The target is the putative NADH dehydrogenase [ubiquinone] 1 alpha subcomplex assembly factor 3 from Vitreoscilla.

Target sequence, possibly a single domain: MDFTEHNQGDVFRVDAYDAGSIEVAGQTYTQAILVKNNQVLPLDLATCQEMTEELLSELLQQSHQPELIVVGTGNKQQFLPPKLQVLIAKNRIGLEMMATPAACRTFNILLSEDRKVWAILWPTQAS

Starting nanobody, numbered sequentially like the target: QVQLVESGGGLVQAGGSLRLSCAASGALSRFNYMTWFRQAPGKEREFVAAVNIPKDRTTYLPSVKGRFTISRDNAKNTVYLQMSSLKPEDTAVYYCGGTKRYGLLPASYFDYWGQGTQVTVSS

Predicted structure:
């Protein structure tokens, strides 16, 4: 089930984030999520290294491709597996990987500029 | 072909507890996920909980986290949903589902479904 029953023109942005959680469209998520257009898709991935070519390809096939994917990898910047970076580049999609707080802010700025952007976000962990 | 059969539904007072069971006709290890969804009258199916079978990792709808627990017994090919602190808004038909897909939990990614079991929580 998709997470919105509001209007079709709404574009979801990150409303808040805290240790262990990310809030989008009035819902709180404690696991990895993909935020695209007016949809939030929970992902059963503990870290960005658990992403696979098969899963990413399926996500790209489901909807119009973004211009850019912003990845928030948790407390500090990590990198997607190299094969995924190549796949994204082959699709002519930009990729930015950073710690999740920075990713949330970057994603919201890009949305305010009417850019076609996705966010893949892992919540931070409390220290 | 795997069949899923739910049981354990019924009428319960608010604040009460109930355990649902989902018996599979084959080994749970054939799946990447087993899940519980629910559907109230006039609404679409709503995700409740899932277990990642190979990794033994659980995911919950935020509104049930801390109240519901998904678990399994591999020897009995059975998945459970232990529900506590039940509220009237938990009233629904609960469905057990299974899939071999990876990383995705929305209902459209599940290929196997049971017939459902009714849970009614009175105020």
């Amino acid at each position: 089930m998709d997470f919105t029953e509001h209007n079709q023109g709404d574009v979801f942005r990150v409303d808040a984030y805290d240790a262990g959680s990310i809030e989008v469209a009035g819902q709180t998520y404690t696991q990895a999520i993909l935020v695209k257009n007016n949809q939030v898709l929970p992902l059963d991935l503990a870290t960005c290294q658990e992403m696979t070519e098969e899963l990413l390809s399926e996500l790209l096939q489901q909807s119009h491709q973004p211009e850019l994917i912003v990845v928030g990898t948790g407390n500090k910047q990590q990198f997607l597996p190299p094969k995924l970076q190549v796949l994204i580049a082959k699709n002519r999609i930009g990729l930015e990987m950073m710690a999740t707080p920075a990713a949330c802010r970057t994603f919201n700025i890009l949305l305010s500029e009417d850019r076609k952007v996705w966010a893949i976000l892992w919540p931070t962990q409390a220290s | 072909q795997v069949q899923l059969v739910e049981s354990g539904g019924g009428l319960v007072q608010a604040g009460g507890s109930l355990r649902l069971s989902c018996a599979a006709s084959g080994a749970l290890s054939r799946f990447n996920y087993m899940t519980w969804f629910r559907q109230a009258p006039g609404k679409e199916r709503e995700f409740v909980a899932a277990v990642n079978i190979p990794k033994d990792r659980t995911t919950y709808l935020p509104s049930v986290k801390g109240r519901f627990t998904i678990s399994r017994d591999n020897a009995k090919n059975t998945v459970y949903l232990q529900m506590s602190s039940l509220k009237p808004e938990d009233t629904a038909v609960y469905y057990c589902g299974g899939t071999k897909r990876y990383g995705l939990l929305p209902a459209s990614y599940f290929d196997y479904w049971g017939q459902g079991t009714q849970v009614t929580v009175s105020s």

All structures and effects described here come from calculation, not from experiment.

## Round 1

The binder's G103, in CDR3, makes a backbone-to-backbone hydrogen bond with target D44. What does G103V do?

Prediction: A large loss, so the starting design remains the parent. No reliable binding pose emerges. A branched side chain may crowd this close approach of the two backbones.

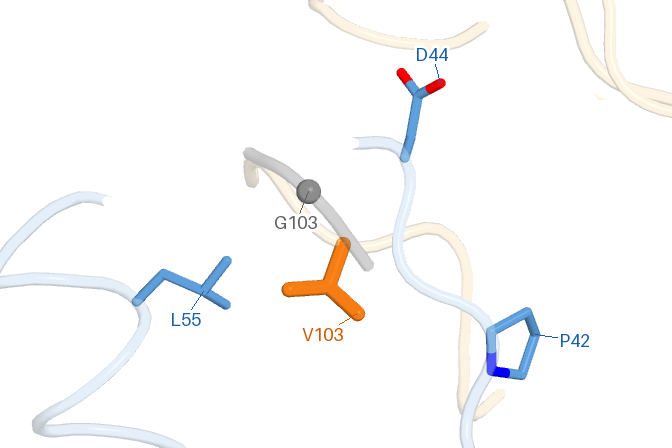
G103V overlaid on the parent's pose near target P42, D44 and L55, with the old side chain gray, the new orange and target residues blue. Only one of the repeated predictions is pictured each time, with dashes for its possible hydrogen bonds; the text counts only contacts that most of the models share.

## Round 2

N52, in the binder's CDR2, hydrogen-bonds to target D44. How does N52D fare?

Prediction: It is strongly disfavored, and the complex cannot be modelled with confidence. Aspartate keeps the size of asparagine but replaces a hydrogen-bond donor with a negative charge, which probably repels D44.

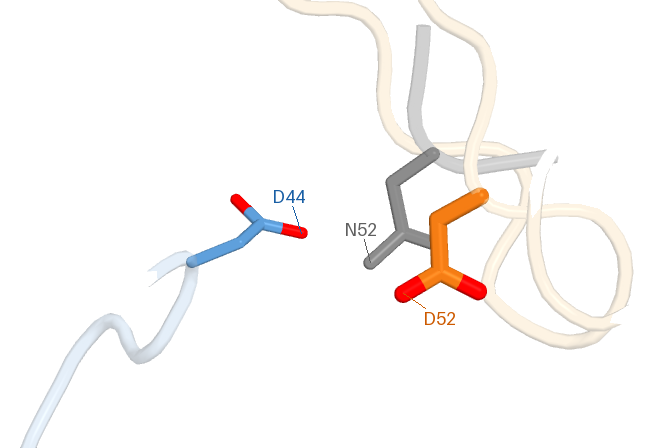
N52D beside target D44.

## Round 3

The binder's Y102, in CDR3, rests against target L45 and T52 and hydrogen-bonds to the backbone of E50. What follows from Y102L?

Prediction: The substitution is very damaging and leaves the pose uncertain. Leucine is hydrophobic, but it lacks the ring and hydroxyl that likely let tyrosine serve both roles.

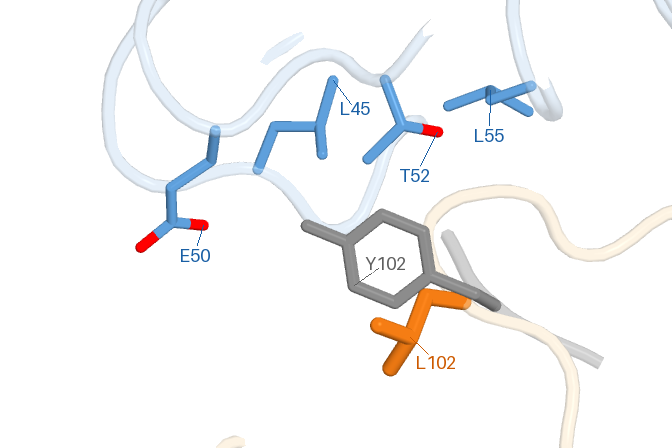
Y102L with target L45, E50, T52 and L55.

## Round 4

T59, in the binder's CDR2, only grazes target D44. What is the effect of T59N?

Prediction: A gain, and this design becomes the parent. N59 hydrogen-bonds to D44, probably because its amide reaches farther than the threonine hydroxyl.

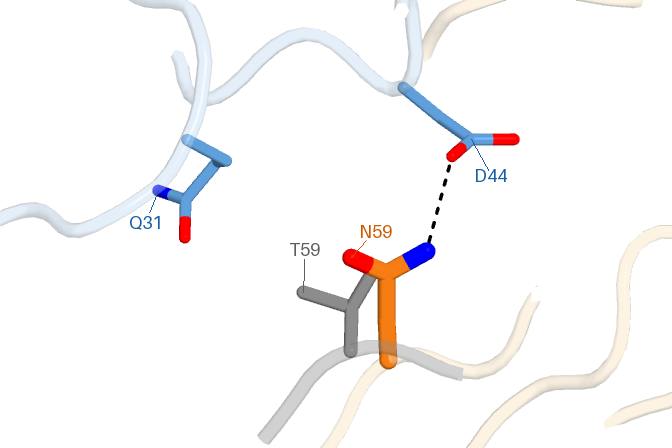
T59N with target Q31 and D44.

## Round 5

What happens with G103W, at the binder glycine whose backbone bonds to that of target D44?

Prediction: The calculation strongly disfavors it and finds no dependable pose. Together with the valine result, this suggests little room for a side chain here.

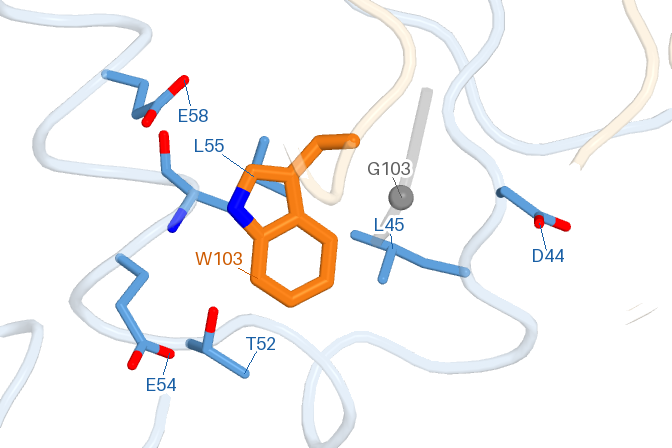
G103W among target D44, L45, T52, E54, L55 and E58.

## Round 6

Y33, in the binder's CDR1, lies against target D44 and hydrogen-bonds to it. How does Y33H compare?

Prediction: It is advantageous and joins N59 in the parent. H33 keeps both interactions while the pose shifts. Binder L105 now lies against target P42 and L43 and forms a backbone hydrogen bond with P42. Binder L104 loses contact with target L43, and binder Y109 with target E58. The smaller ring may let the nanobody settle more snugly while still bonding to D44.

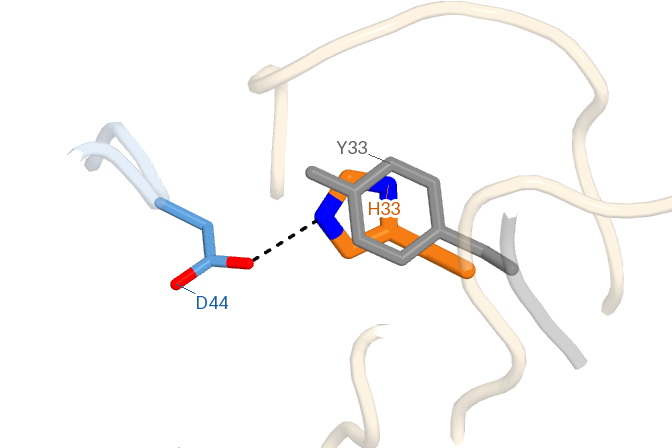
Y33H beside target D44.

## Round 7

Binder N32 (CDR1), P54 (CDR2) and K100 (CDR3) make no lasting target contact, while L104 (CDR3) leans on target L55. What do N32Y, P54R, K100R and L104F do together?

Prediction: They bring a large loss, with no trustworthy pose. Added bulk or altered loop shapes could be responsible, but no single substitution can be blamed.

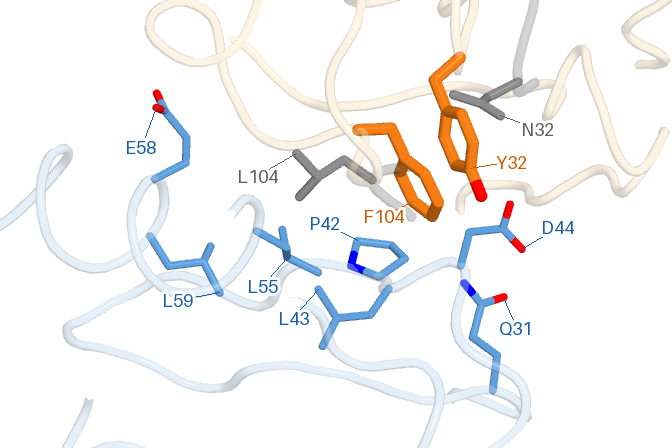
L104F and N32Y with target Q31, P42, L43, D44, L55, E58 and L59.

## Round 8

Binder K55 (CDR2) forms a salt bridge with target E50, and N59 bonds to target D44. Binder Y102 touches target L45, T52 and L55 and bonds to the E50 backbone, while P106 (CDR3) sits against target F3, L41 and P42. What comes of K55L, N59T, Y102F and P106V?

Prediction: The set is strongly disfavored. The binder's new L55 scarcely reaches target E50, and its T59 rests on target Q31 without the D44 bond. F102 retains only target L45 and T52, and V106 only target L41. Binder H33 also loses its hydrogen bond to D44. The combined loss of polar contacts is a plausible cause.

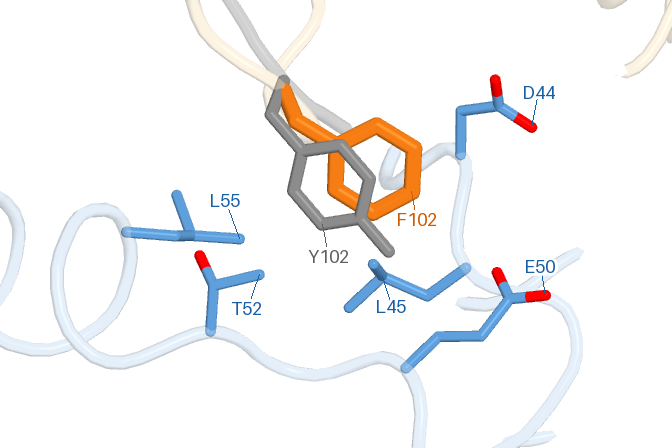
Y102F with target D44, L45, E50, T52 and L55.

## Round 9

Binder H33 touches target D44 and hydrogen-bonds to it. Where does H33D lead?

Prediction: To a large loss and an unresolved pose. Tyrosine and histidine both offer a ring and a donor, whereas aspartate offers neither and probably repels D44.

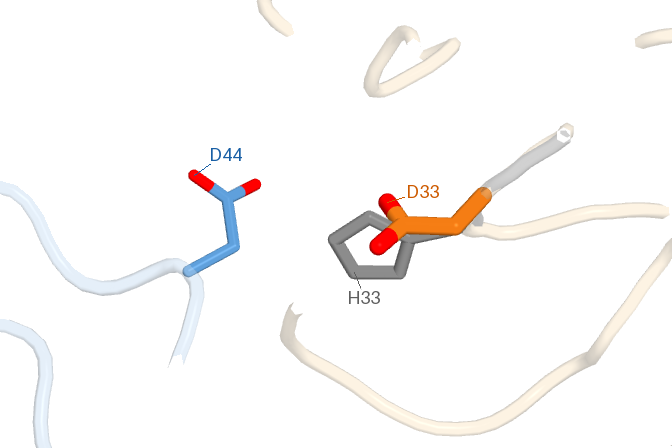
H33D overlaid on the parent's pose beside target D44.

## Round 10

Binder N32 and S108 (CDR3) have no stable target contacts, H33 bonds to target D44, and Y102 engages target L45, E50, T52 and L55. How do N32Y, H33Y, Y102F and S108P fare as a group?

Prediction: They are very damaging, and no convincing complex forms in the model. The set undoes the round 6 substitution and removes the Y102 hydroxyl, though the share of each change is unknown.

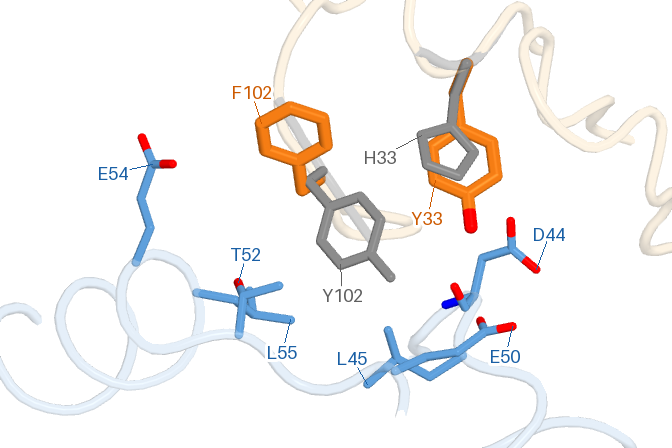
Y102F and H33Y overlaid on the parent's pose near target D44, L45, E50, T52, E54 and L55.

## Round 11

F110, in the binder's CDR3, makes no sustained contact with the target. What does F110Y do?

Prediction: The calculation strongly disfavors it. Y110 has no steady hold on the target either, so the contacts do not explain the result.

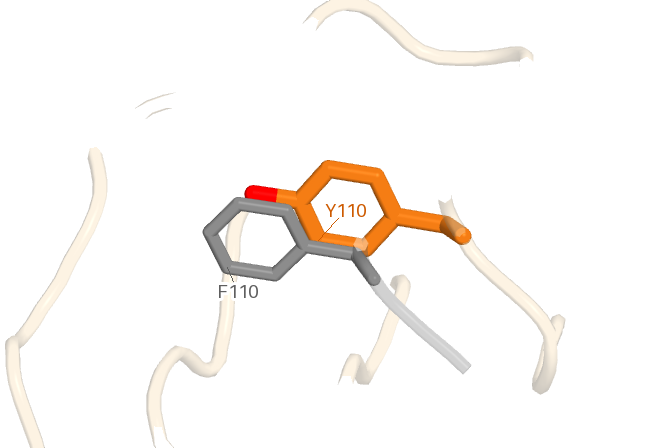
F110Y, with no target residue near enough to draw.

## Round 12

Binder L104 sits against target L55. What is the outcome of L104T?

Prediction: A large loss. T104 only brushes target P42, L43 and L55. Threonine seems too short to keep the hydrophobic contact or to reach another partner.

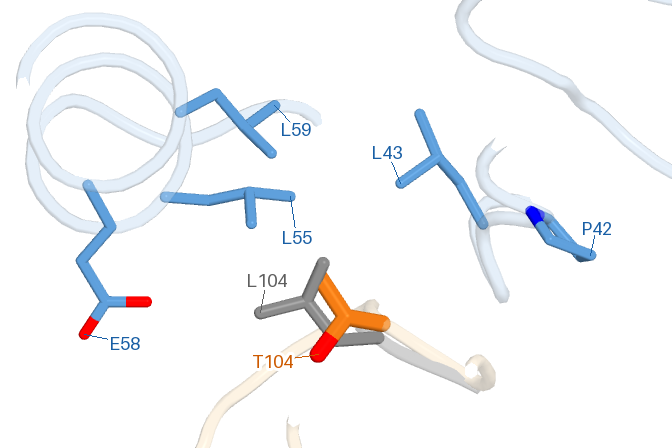
L104T with target P42, L43, L55, E58 and L59.

## Round 13

Binder Y102 lies against target L45, T52 and L55 and bonds to the E50 backbone. How does Y102R perform?

Prediction: It is damaging, though less so than leucine was against the starting design. R102 keeps just a faint contact with target L55. Despite the acidic residues nearby, a flexible positive side chain appears to be a poor replacement for the ring.

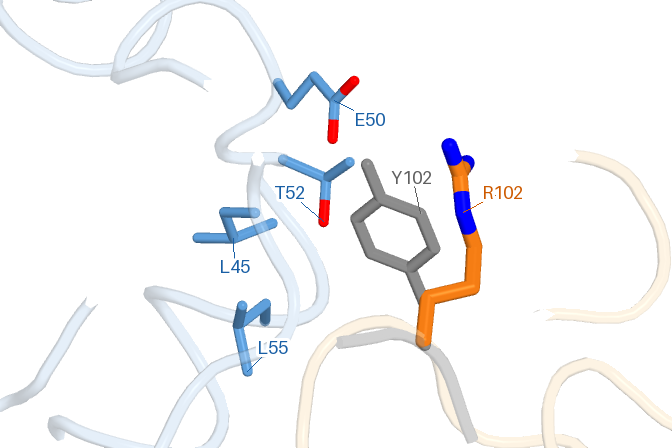
Y102R with target L45, E50, T52 and L55.

## Round 14

What results from N52W, at the binder asparagine that hydrogen-bonds to target D44?

Prediction: It is strongly disfavored, with no credible pose. Tryptophan is probably too bulky to present a donor where asparagine does. With the aspartate result, this suggests that both size and charge matter here.

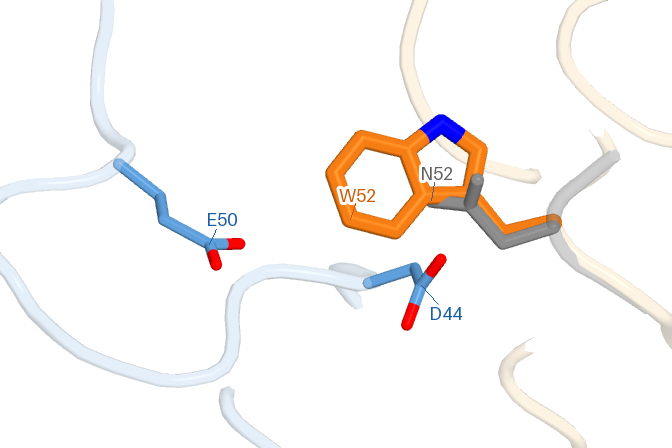
N52W overlaid on the parent's pose near target D44 and E50.

## Round 15

Binder R30 (CDR1) and F110 lack steady target contacts, L104 touches target L55, and P106 touches target F3, L41 and P42. What do R30S, L104R, P106T and F110Y do in combination?

Prediction: They give a gain, and all four pass into the parent. R104 forms a salt bridge with target E58, and T106 rests on target D2, while S30 and Y110 make no lasting contact. Binder L105 picks up target Q31 but loses L43 and its backbone bond to P42.

The new salt bridge may help, but it is never tested alone. F110Y is disfavored by itself, so its effect either depends on its companions or is outweighed by them.

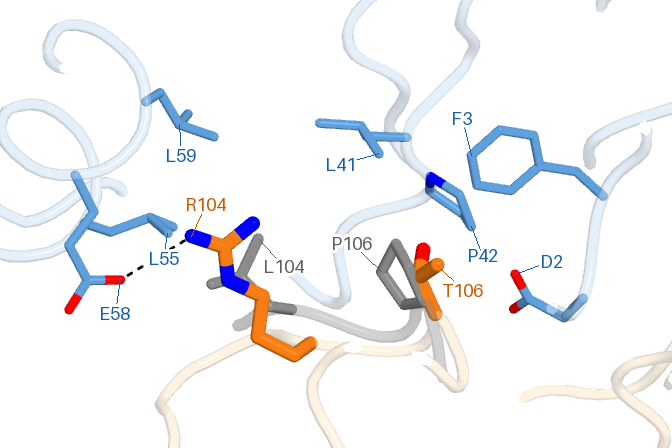
L104R and P106T with target D2, F3, L41, P42, L55, E58 and L59.

## Round 16

R57, in the binder's CDR2, forms salt bridges with target D44 and E50, bonds to the D44 backbone and touches A46. What does R57H change?

Prediction: It is disfavored. H57 still touches D44 and hydrogen-bonds to it, but the salt bridges disappear, probably because histidine is shorter and mostly uncharged. Other contacts rearrange, including a new salt bridge from binder R104 to target E54, but they apparently do not compensate.

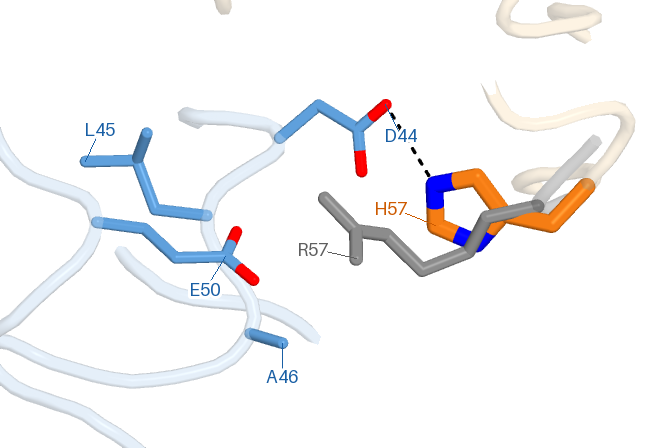
R57H with target D44, L45, A46 and E50.

## Round 17

Binder R57 bridges target D44 and E50, and Y102 engages target L45, E50, T52 and L55. Binder R104 pairs with target E58, and T106 touches target D2. How do R57K, Y102N, R104Y and T106I fare together?

Prediction: The loss is large, and no pose can be assigned reliably. Lysine keeps the charge at position 57, but the ring at 102 and the charge at 104 are both removed. Their separate effects cannot be told apart.

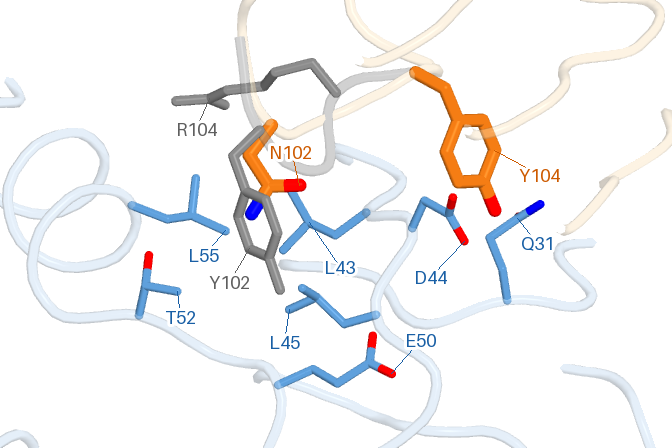
R104Y and Y102N overlaid on the parent's pose near target Q31, L43, D44, L45, E50, T52 and L55.

## What the predictions favor

The best design comes from round 15 and carries R30S, Y33H, T59N, L104R, P106T and F110Y. The calculation favors it over the start by a wide margin and models its interface confidently.

Final sequence: QVQLVESGGGLVQAGGSLRLSCAASGALSSFNHMTWFRQAPGKEREFVAAVNIPKDRTNYLPSVKGRFTISRDNAKNTVYLQMSSLKPEDTAVYYCGGTKRYGRLTASYYDYWGQGTQVTVSS

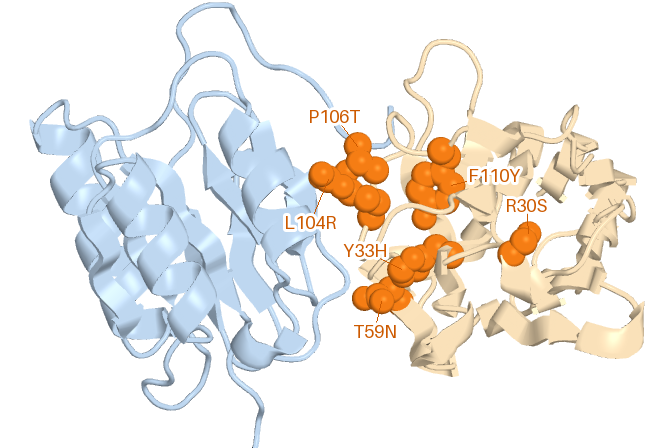
The final complex, with the target pale blue, the binder pale orange and side chains that differ from the start as orange spheres.

The modelled interface centers on target D44. The predictions favor surrounding it with hydrogen-bond donors from binder H33, N52, R57 and N59, the last also reaching target Q31. Glycine at binder position 103 lets the backbone bond to D44 as well.

Long, positive side chains suit the target's acidic residues: binder K55 and R57 pair with E50, and R101 and R104 with E58. Tyrosine is preferred at binder position 102, where it covers target L45, T52 and L55 and bonds to the E50 backbone. Binder L105 adds packing against target Q31, P42 and D44.

The predictions argue against aspartate at binder positions 33 and 52, tryptophan at 52, added bulk at 103, histidine at 57, threonine at 104 and replacing the tyrosine at 102. The substitutions at 30, 104, 106 and 110 are favored as a set, and none has earned that credit alone.